# Fitting a nanobody to a helical site on an Hpt domain

How does a binder cover a greasy surface with charges scattered through it? This site on an Hpt domain-containing protein from Gammaproteobacteria is built from helices that mix leucine, methionine and phenylalanine with acidic and other polar residues. A partner has to shield the nonpolar groups from water without leaving the polar ones buried and unpaired.

The target sequence: MPDSINTQMVNDLKELMEDDFSILLETFISDANARLEDLQSAITNNDAEQLKQVAHAFKGSSANLGASKLSEICFSLENLGRESKLENAPAIYAELATEYHAVREYFTSLL

The starting binder, a 123-residue nanobody: QVQLQESGGGLVQPGGSLRLSCAASGDTSGINMMGWYRQAPGHQRELVAVKFGEDFTVYTESVKGRFTISRDNARKMVYLQMNSLKPEDTAVYYCNAQDLGGGRLRKKPGAYWGQGTQVTVSS

Predicted structure:
Amino acid sequence: MPDSINTQMVNDLKELMEDDFSILLETFISDANARLEDLQSAITNNDAEQLKQVAHAFKGSSANLGASKLSEICFSLENLGRESKLENAPAIYAELATEYHAVREYFTSLL
Amino acid sequence: QVQLQESGGGLVQPGGSLRLSCAASGDTSGINMMGWYRQAPGHQRELVAVKFGEDFTVYTESVKGRFTISRDNARKMVYLQMNSLKPEDTAVYYCNAQDLGGGRLRKKPGAYWGQGTQVTVSS
Repeated sequence: MPDSINTQMVNDLKELMEDDFSILLETFISDANARLEDLQSAITNNDAEQLKQVAHAFKGSSANLGASKLSEICFSLENLGRESKLENAPAIYAELATEYHAVREYFTSLL
Repeated sequence: QVQLQESGGGLVQPGGSLRLSCAASGDTSGINMMGWYRQAPGHQRELVAVKFGEDFTVYTESVKGRFTISRDNARKMVYLQMNSLKPEDTAVYYCNAQDLGGGRLRKKPGAYWGQGTQVTVSS
């Protein structure tokens, strides 16, 4: 099982970005909040293309910031969108929201 | 082993536009993050825009809505489209690239910088 957060990667980013680290995390959180709303809307509207596209983007930004588990859950949603299997998406979305909450709390603690 | 070369700076009137380009050469296989910083005389260097791959982009507050960073991975280019330029945007703009984990995570930041290109916004 991959760790929830790649803390070495986060620490490397913090060292690299110095004073700009807070802007990086705040931007991620703002983007993620919007993407969660878009994912829920896509599921409600049975919009497989939107689910795929938003999950793809969220997967990428999560991976880039070391949120490995979050990225894997996004990949699962992306695949459901790609395959138009939205009946399974609500359960995966719930898992995503739970993991994002944990990631958000961790990132906020570093601000 | 990575070299960055900026172009596109110049003198422009307030409200004008410029497009900066940065070409990366050498062994770019480990580069995950590219972006732009700027430094006005007497000031600290500040982040302008940074792009992590296709899916994550960060801007400093003062340029949001006016500047757009984009990346062409096939050509190893990063661009900064600067619209609605203001006198306070006057600075030397530096291209930056970072190796964050191209197959091997680094313990310390591996940073590459261009020589800078001057942007002057003045009537």

Every structure and binding effect here is computed rather than measured. Residues are numbered sequentially along each chain, not by an antibody scheme. All replacements are in the binder, and each trial is compared with the parent, the best design so far.

## Trial 1: F52V and P109R

In CDR2, F52 lies against target L13, L24 and N64, and its backbone hydrogen-bonds to N64. In CDR3, P109 grazes target L16. Is the F52V/P109R variant predicted to bind more tightly or more loosely than the parent?

Result: Neither; predicted affinity is about the same, and the parent stays. V52 keeps its N64 contacts but loses both leucines, while R109 forms a salt bridge with target D12. A gain may offset a loss, or neither may matter much.

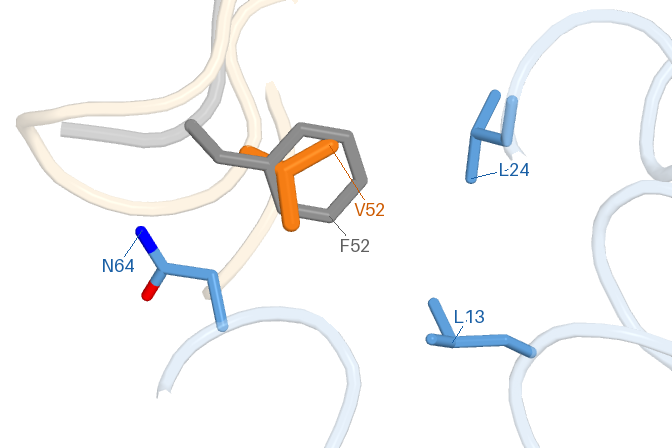
F52V beside target L13, L24 and N64, with the old side chain gray, the new one orange and target residues blue. The close-ups each come from a single predicted structure, whose polar contacts are dashed; a bond that most other predictions lack is treated as absent in the text.

## Trial 2: D55V and P109Y

D55 in CDR2 meets target A57 and G60 and makes a backbone hydrogen bond to R35, while P109 brushes target L16. Do D55V and P109Y make a better or a worse binder?

Result: A worse binder, by prediction. V55 retains only G60, Y109 skims target E15 and L16, and binder F56 loses target T27. The new side chains seem to add little packing while unsettling a neighbor.

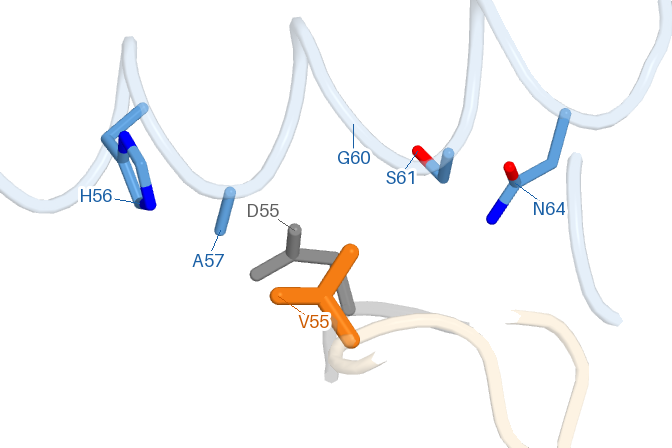
D55V near target A57, G60 and S61.

## Trial 3: F56Y

F56 in CDR2 nestles among target L24, T27, F28, S61 and L65. Does the F56Y variant lose affinity?

Result: Yes, predicted affinity falls sharply, and the binder cannot be placed reliably. Tyrosine adds only a hydroxyl, so this largely nonpolar pocket probably lacks the room or a hydrogen-bond partner for it.

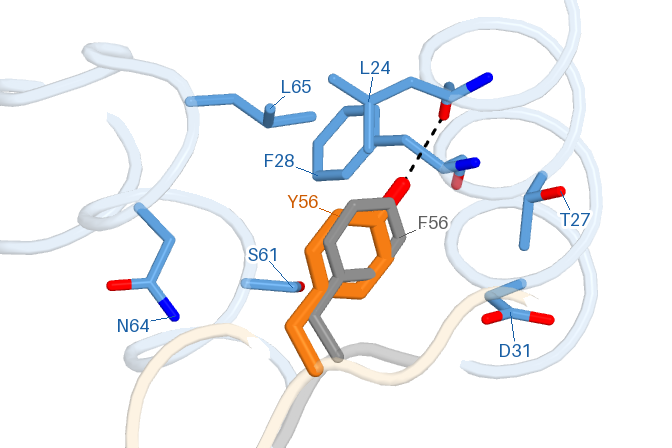
F56Y among target L24, T27, F28, S61 and L65.

## Trial 4: D55E and L100P

D55 contacts target R35, A57 and G60, and L100 in CDR3 rests on target L13 and L16. Relative to the parent, is the D55E/L100P variant tighter or looser?

Result: Neither; computed affinity roughly matches that of the parent, which is retained. E55 shifts to target H56 and A57, and P100 keeps only L13. Binder Y37 gains a hydrogen bond to target D20, while binder V58 loses target I23. These small exchanges may cancel.

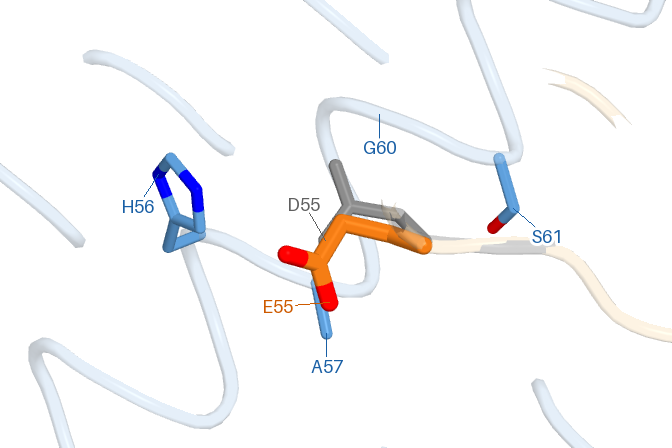
D55E beside target H56, A57, G60 and S61.

## Trial 5: F52Y and V58S

F52 touches target L13, L24 and N64, while V58, also in CDR2, covers target I23, L24 and T27. Would F52Y with V58S give a better or a worse binder?

Result: A far worse binder in the prediction, with no trustworthy bound arrangement. Both replacements bring hydroxyls toward nonpolar surface, a plausible cost, though their effects cannot be separated.

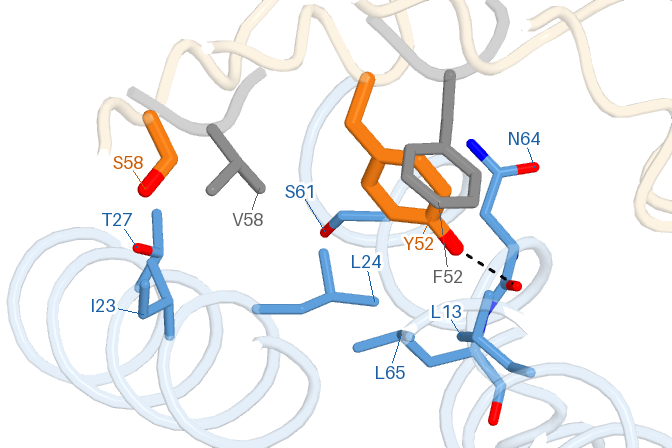
F52Y and V58S with target L13, I23, L24, T27 and N64.

## Trial 6: D55N

D55N removes the charge beside target R35, A57 and G60 with little change in shape. Does this variant lose affinity?

Result: No, predicted affinity is preserved, and the parent stays. N55 keeps the R35 backbone bond and A57 but loses G60, and binder F52 picks up target L65. The negative charge appears dispensable.

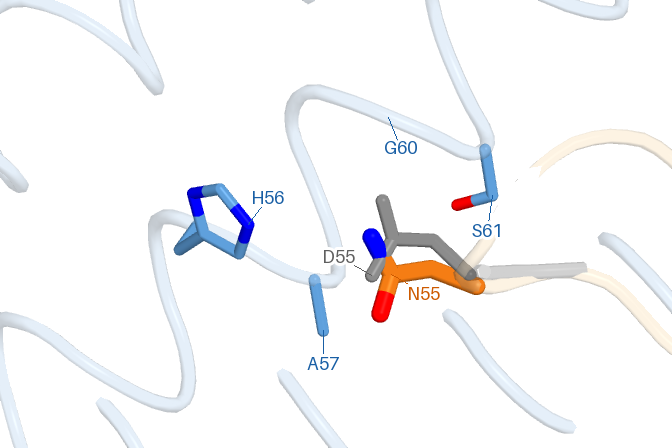
D55N near target H56, A57, G60 and S61.

## Trial 7: D55R and Y59A

D55 sits by target R35, A57 and G60, and Y59 in CDR2 only just reaches target I23. Is the D55R/Y59A variant a tighter or a looser binder?

Result: Much looser, as modelled, with no dependable complex to inspect. Arginine may crowd the site or repel target R35, or the tyrosine may be needed to support the loop.

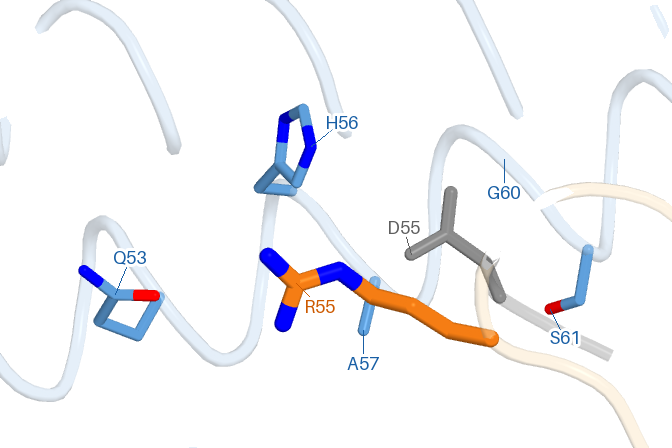
D55R with target Q53, H56, A57 and G60.

## Trial 8: A111S

A111 in CDR3 has no lasting contact with the target. Does A111S turn the parent into a better or a worse binder?

Result: A better binder by prediction, and it becomes the parent. S111 lightly touches target L16, which is too little to explain the gain.

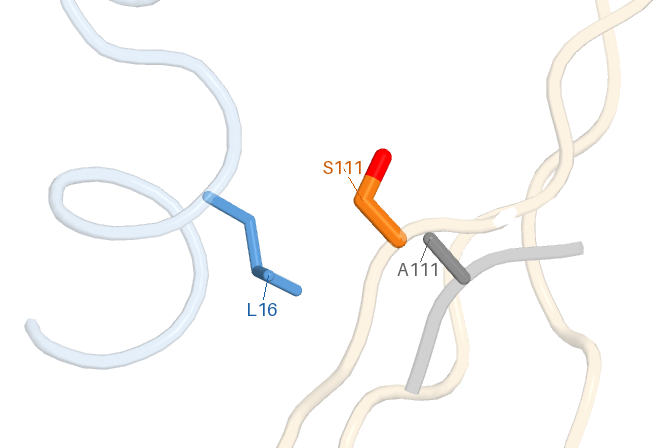
A111S near target L16.

## Trial 9: M33L and F52Q

M33 in CDR1 leans on target M17. In this parent, F52 meets target L13 and N64, with its backbone bonded to N64. Does the M33L/F52Q variant lose affinity?

Result: No, it gains predicted affinity, and both replacements are carried forward. L33 reaches target M17 and L24. Q52 keeps the backbone bond, adds a hydrogen bond to the backbone of N64, and lies against N64 and L65. Among other shifts, binder N32 also bonds to that backbone, while binder F56 loses target L65. Better polar pairing around N64 may help, but neither replacement is tested alone.

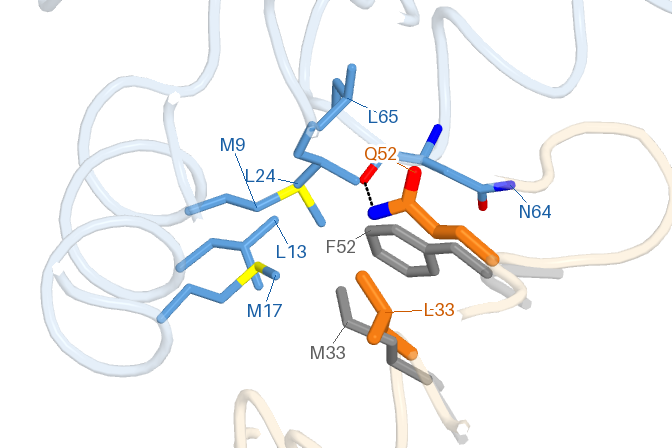
F52Q and M33L with target L13, M17, L24, N64 and L65.

## Trial 10: D99E

D99 in CDR3 makes only glancing contact with target L16. Does the longer acid of D99E give tighter or looser binding?

Result: Looser, by prediction. E99 still just grazes L16. Binder G101 gains a backbone bond to target D12 and F56 regains target L65, but L33 loses target M17 and L24, and Q52 loses L65. The cost may come indirectly from this shifted packing.

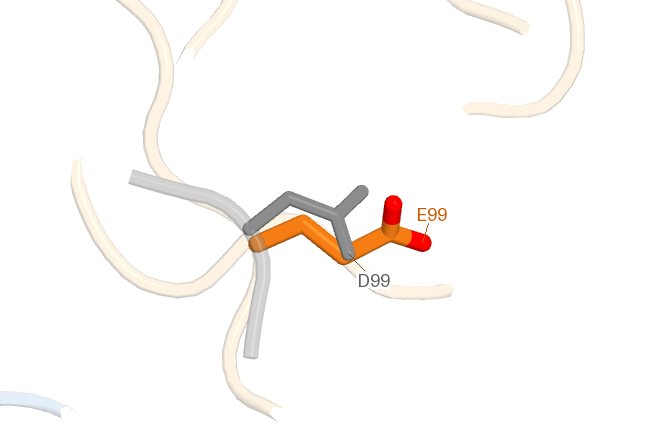
D99E, with no target residue close enough to be drawn.

## Trial 11: Q98K, D99E, G102D and G110A

In CDR3, Q98 rests on target L16 and M17, D99 and G110 skim L16, and G102 has no steady contact. Do Q98K, D99E, G102D and G110A together improve or worsen the binder?

Result: They improve predicted binding, and all four enter the parent. Their own contacts are essentially unchanged, with K98 presumably laying its hydrocarbon stem across L16 and M17. Binder G101 bonds to target D12 and F56 recovers target L65, while L33, Q52 and L100 shed some contact. Since D99E alone is unfavorable, its companions probably outweigh or alter its effect, though the contacts do not show how.

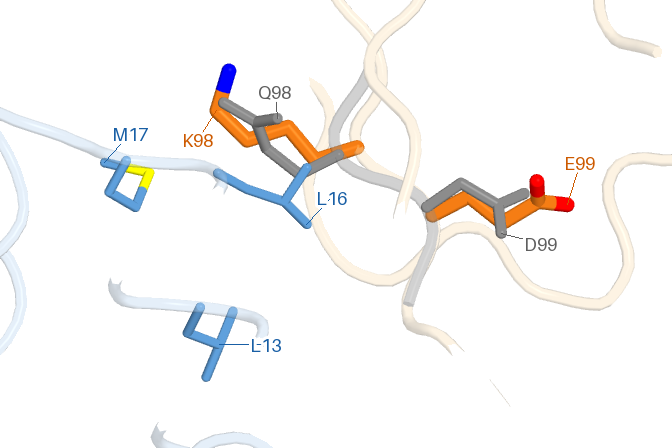
Q98K and D99E near target L13, L16 and M17.

## Trial 12: I31V and G103R

Neither I31 in CDR1 nor G103 in CDR3 consistently touches the target. Does the I31V/G103R variant lose affinity?

Result: No, computed affinity is about the same, and the parent is kept. R103 reaches target Q8, but this peripheral contact seems to be worth little.

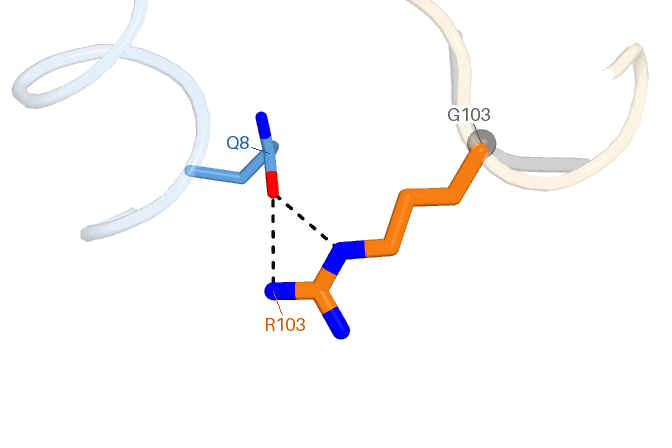
G103R beside target Q8.

## Trial 13: M34V and Q52V

M34 in CDR1 has no stable target contact. Q52 touches target N64 and L65 and hydrogen-bonds to the N64 backbone. Is the M34V/Q52V variant tighter or looser than the parent?

Result: Tighter, as predicted, and it becomes the parent. V52 sits against N64 and bonds to it through its own backbone. Binder L100 gains target D12, D55 trades target R35 and A57 for G60, and L33 loses target M17. The valines may help the loops settle. V52 also appears in trial 1 without a gain, so M34V or the changed surroundings may matter.

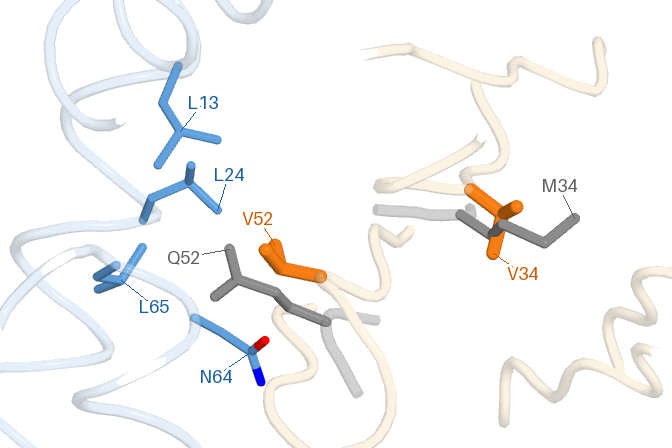
Q52V and M34V with target L13, L24, N64 and L65.

## Trial 14: L33R, G53H, F56K and P109L

L33 now touches target L13, G53 in CDR2 grazes target N64, F56 fills its pocket, and P109 lies on target D12 and L16. Do L33R, G53H, F56K and P109L yield a better or a worse binder?

Result: A far worse one by prediction, with no reliable placement on the target. Burying charge at positions 33 and 56 is a likely cause, although any of the four could contribute.

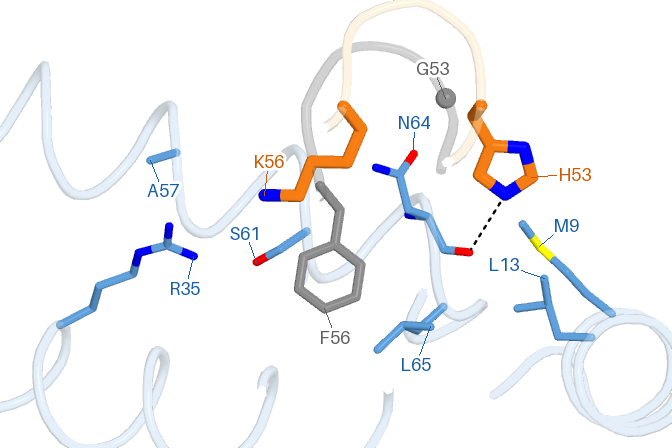
F56K and G53H near target R35, S61, N64 and L65.

## Trial 15: L33E

L33E puts an acid where leucine meets target L13. Does the variant lose affinity?

Result: Yes, predicted affinity is lost. E33 makes only faint contact with target L13 and M17. A carboxylate is costly to strip of water, and these nonpolar neighbors probably offer nothing in return.

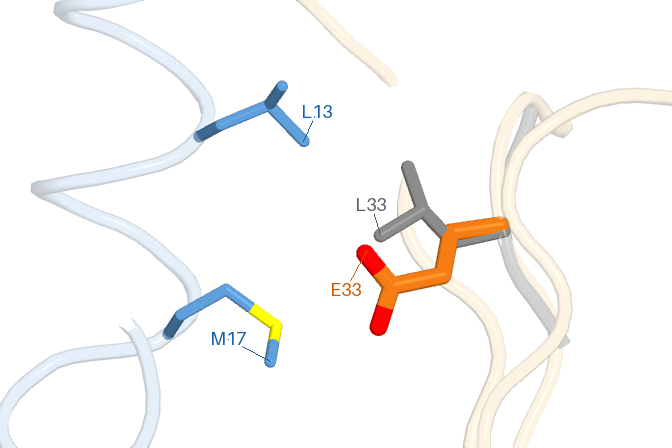
L33E beside target L13 and M17.

## Trial 16: F56L, T57S, E99G and L100F

F56 contacts target L24, T27, F28, S61 and L65, and its neighbor T57 brushes T27. E99 skims target L16, and L100 covers target M9, D12 and L13. With F56L, T57S, E99G and L100F, is binding tighter or looser?

Result: Far looser in the prediction. L56 gains target N64 but loses T27 and F28, while F100 moves to target D12, E15 and L16. S57 and G99 remain marginal, and binder G101 loses its bond to D12. An underfilled pocket and a displaced CDR3 are both plausible causes.

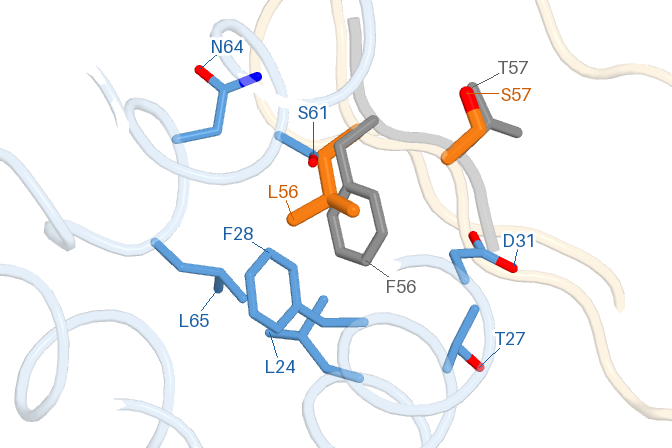
F56L and T57S among target L24, T27, F28, S61 and L65.

## Trial 17: V58Q and G101H

V58 covers target I23, L24 and T27, and the backbone of G101 in CDR3 bonds to target D12. Is the binder better or worse for V58Q and G101H?

Result: Much worse, as computed. Q58 hydrogen-bonds to T27 but leaves L24, while H101 keeps the D12 bond and reaches target Q8. Nearby packing also shifts. As with V58S, a polar residue may suit this patch poorly, but both trials include a second replacement.

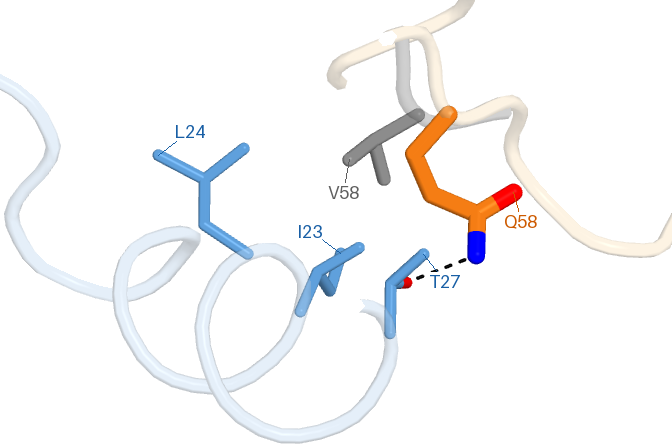
V58Q against target I23, L24 and T27.

## Trial 18: K98I and E99W

K98 lies across target L16 and M17, while E99 hardly reaches L16. Does the K98I/E99W variant lose affinity?

Result: Yes, modelled affinity drops, and the parent stays. I98 adds target L13, but W99 finds no steady partner and binder L100 loses target M9 and D12. The added nonpolar bulk may distort the loop more than it helps packing.

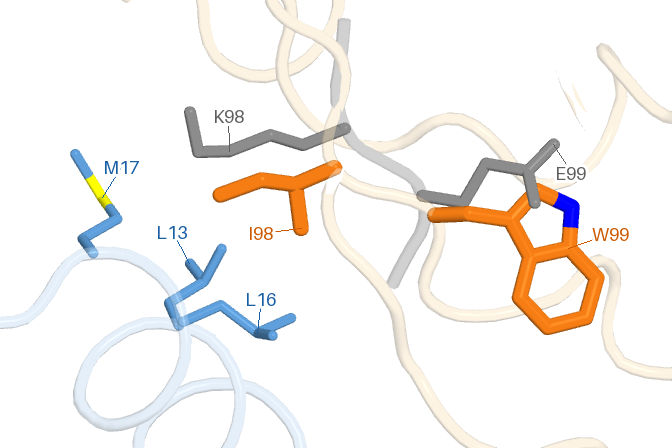
K98I and E99W near target L13, L16 and M17.

## What does this target want from a binder?

The best design comes from trial 13 and is predicted to bind far better than the start, with a confidently modelled interface. It carries M33L, M34V, F52V, Q98K, D99E, G102D, G110A and A111S.

Its sequence: QVQLQESGGGLVQPGGSLRLSCAASGDTSGINLVGWYRQAPGHQRELVAVKVGEDFTVYTESVKGRFTISRDNARKMVYLQMNSLKPEDTAVYYCNAKELGDGRLRKKPASYWGQGTQVTVSS

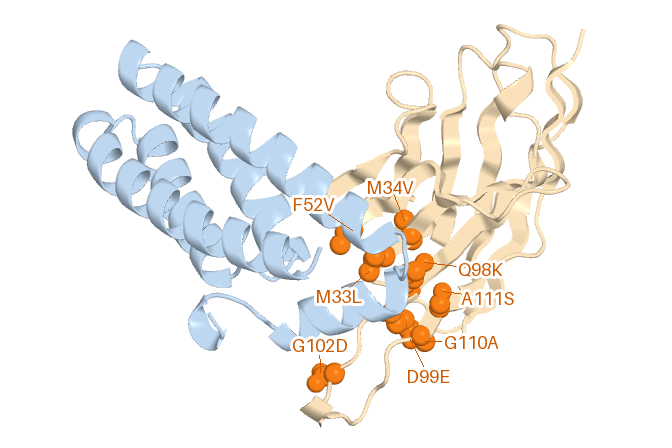
The final complex, with the target pale blue, the binder pale orange and side chains that differ from the start as orange spheres.

The predictions favor a nonpolar core in CDR2: phenylalanine at binder position 56, in the pocket of target L24, T27, F28, S61 and L65, and valine at 58, over target I23, L24 and T27. Every variant that alters either does far worse, though only F56Y isolates the effect. Position 52 need not be aromatic, since phenylalanine, glutamine and valine can all hold target N64 through packing and hydrogen bonding. Position 55 accepts aspartate, asparagine or glutamate.

Along the target stretch from M9 to M17, the favored design places leucines at binder positions 33 and 100, a long side chain at 98 and proline at 109, with a backbone bond from G101 to target D12. Framework L47 rests on target D20. Serine at binder position 111 helps for reasons the contacts leave open.

The predictions argue against a hydroxyl at 56, an acid at 33 and, less certainly, a charged or smaller residue at 56, polar residues at 58 and bulky aromatics at 99 or 100. They favor preserving the fit of the nonpolar core over adding a hydrogen bond or an edge contact for its own sake.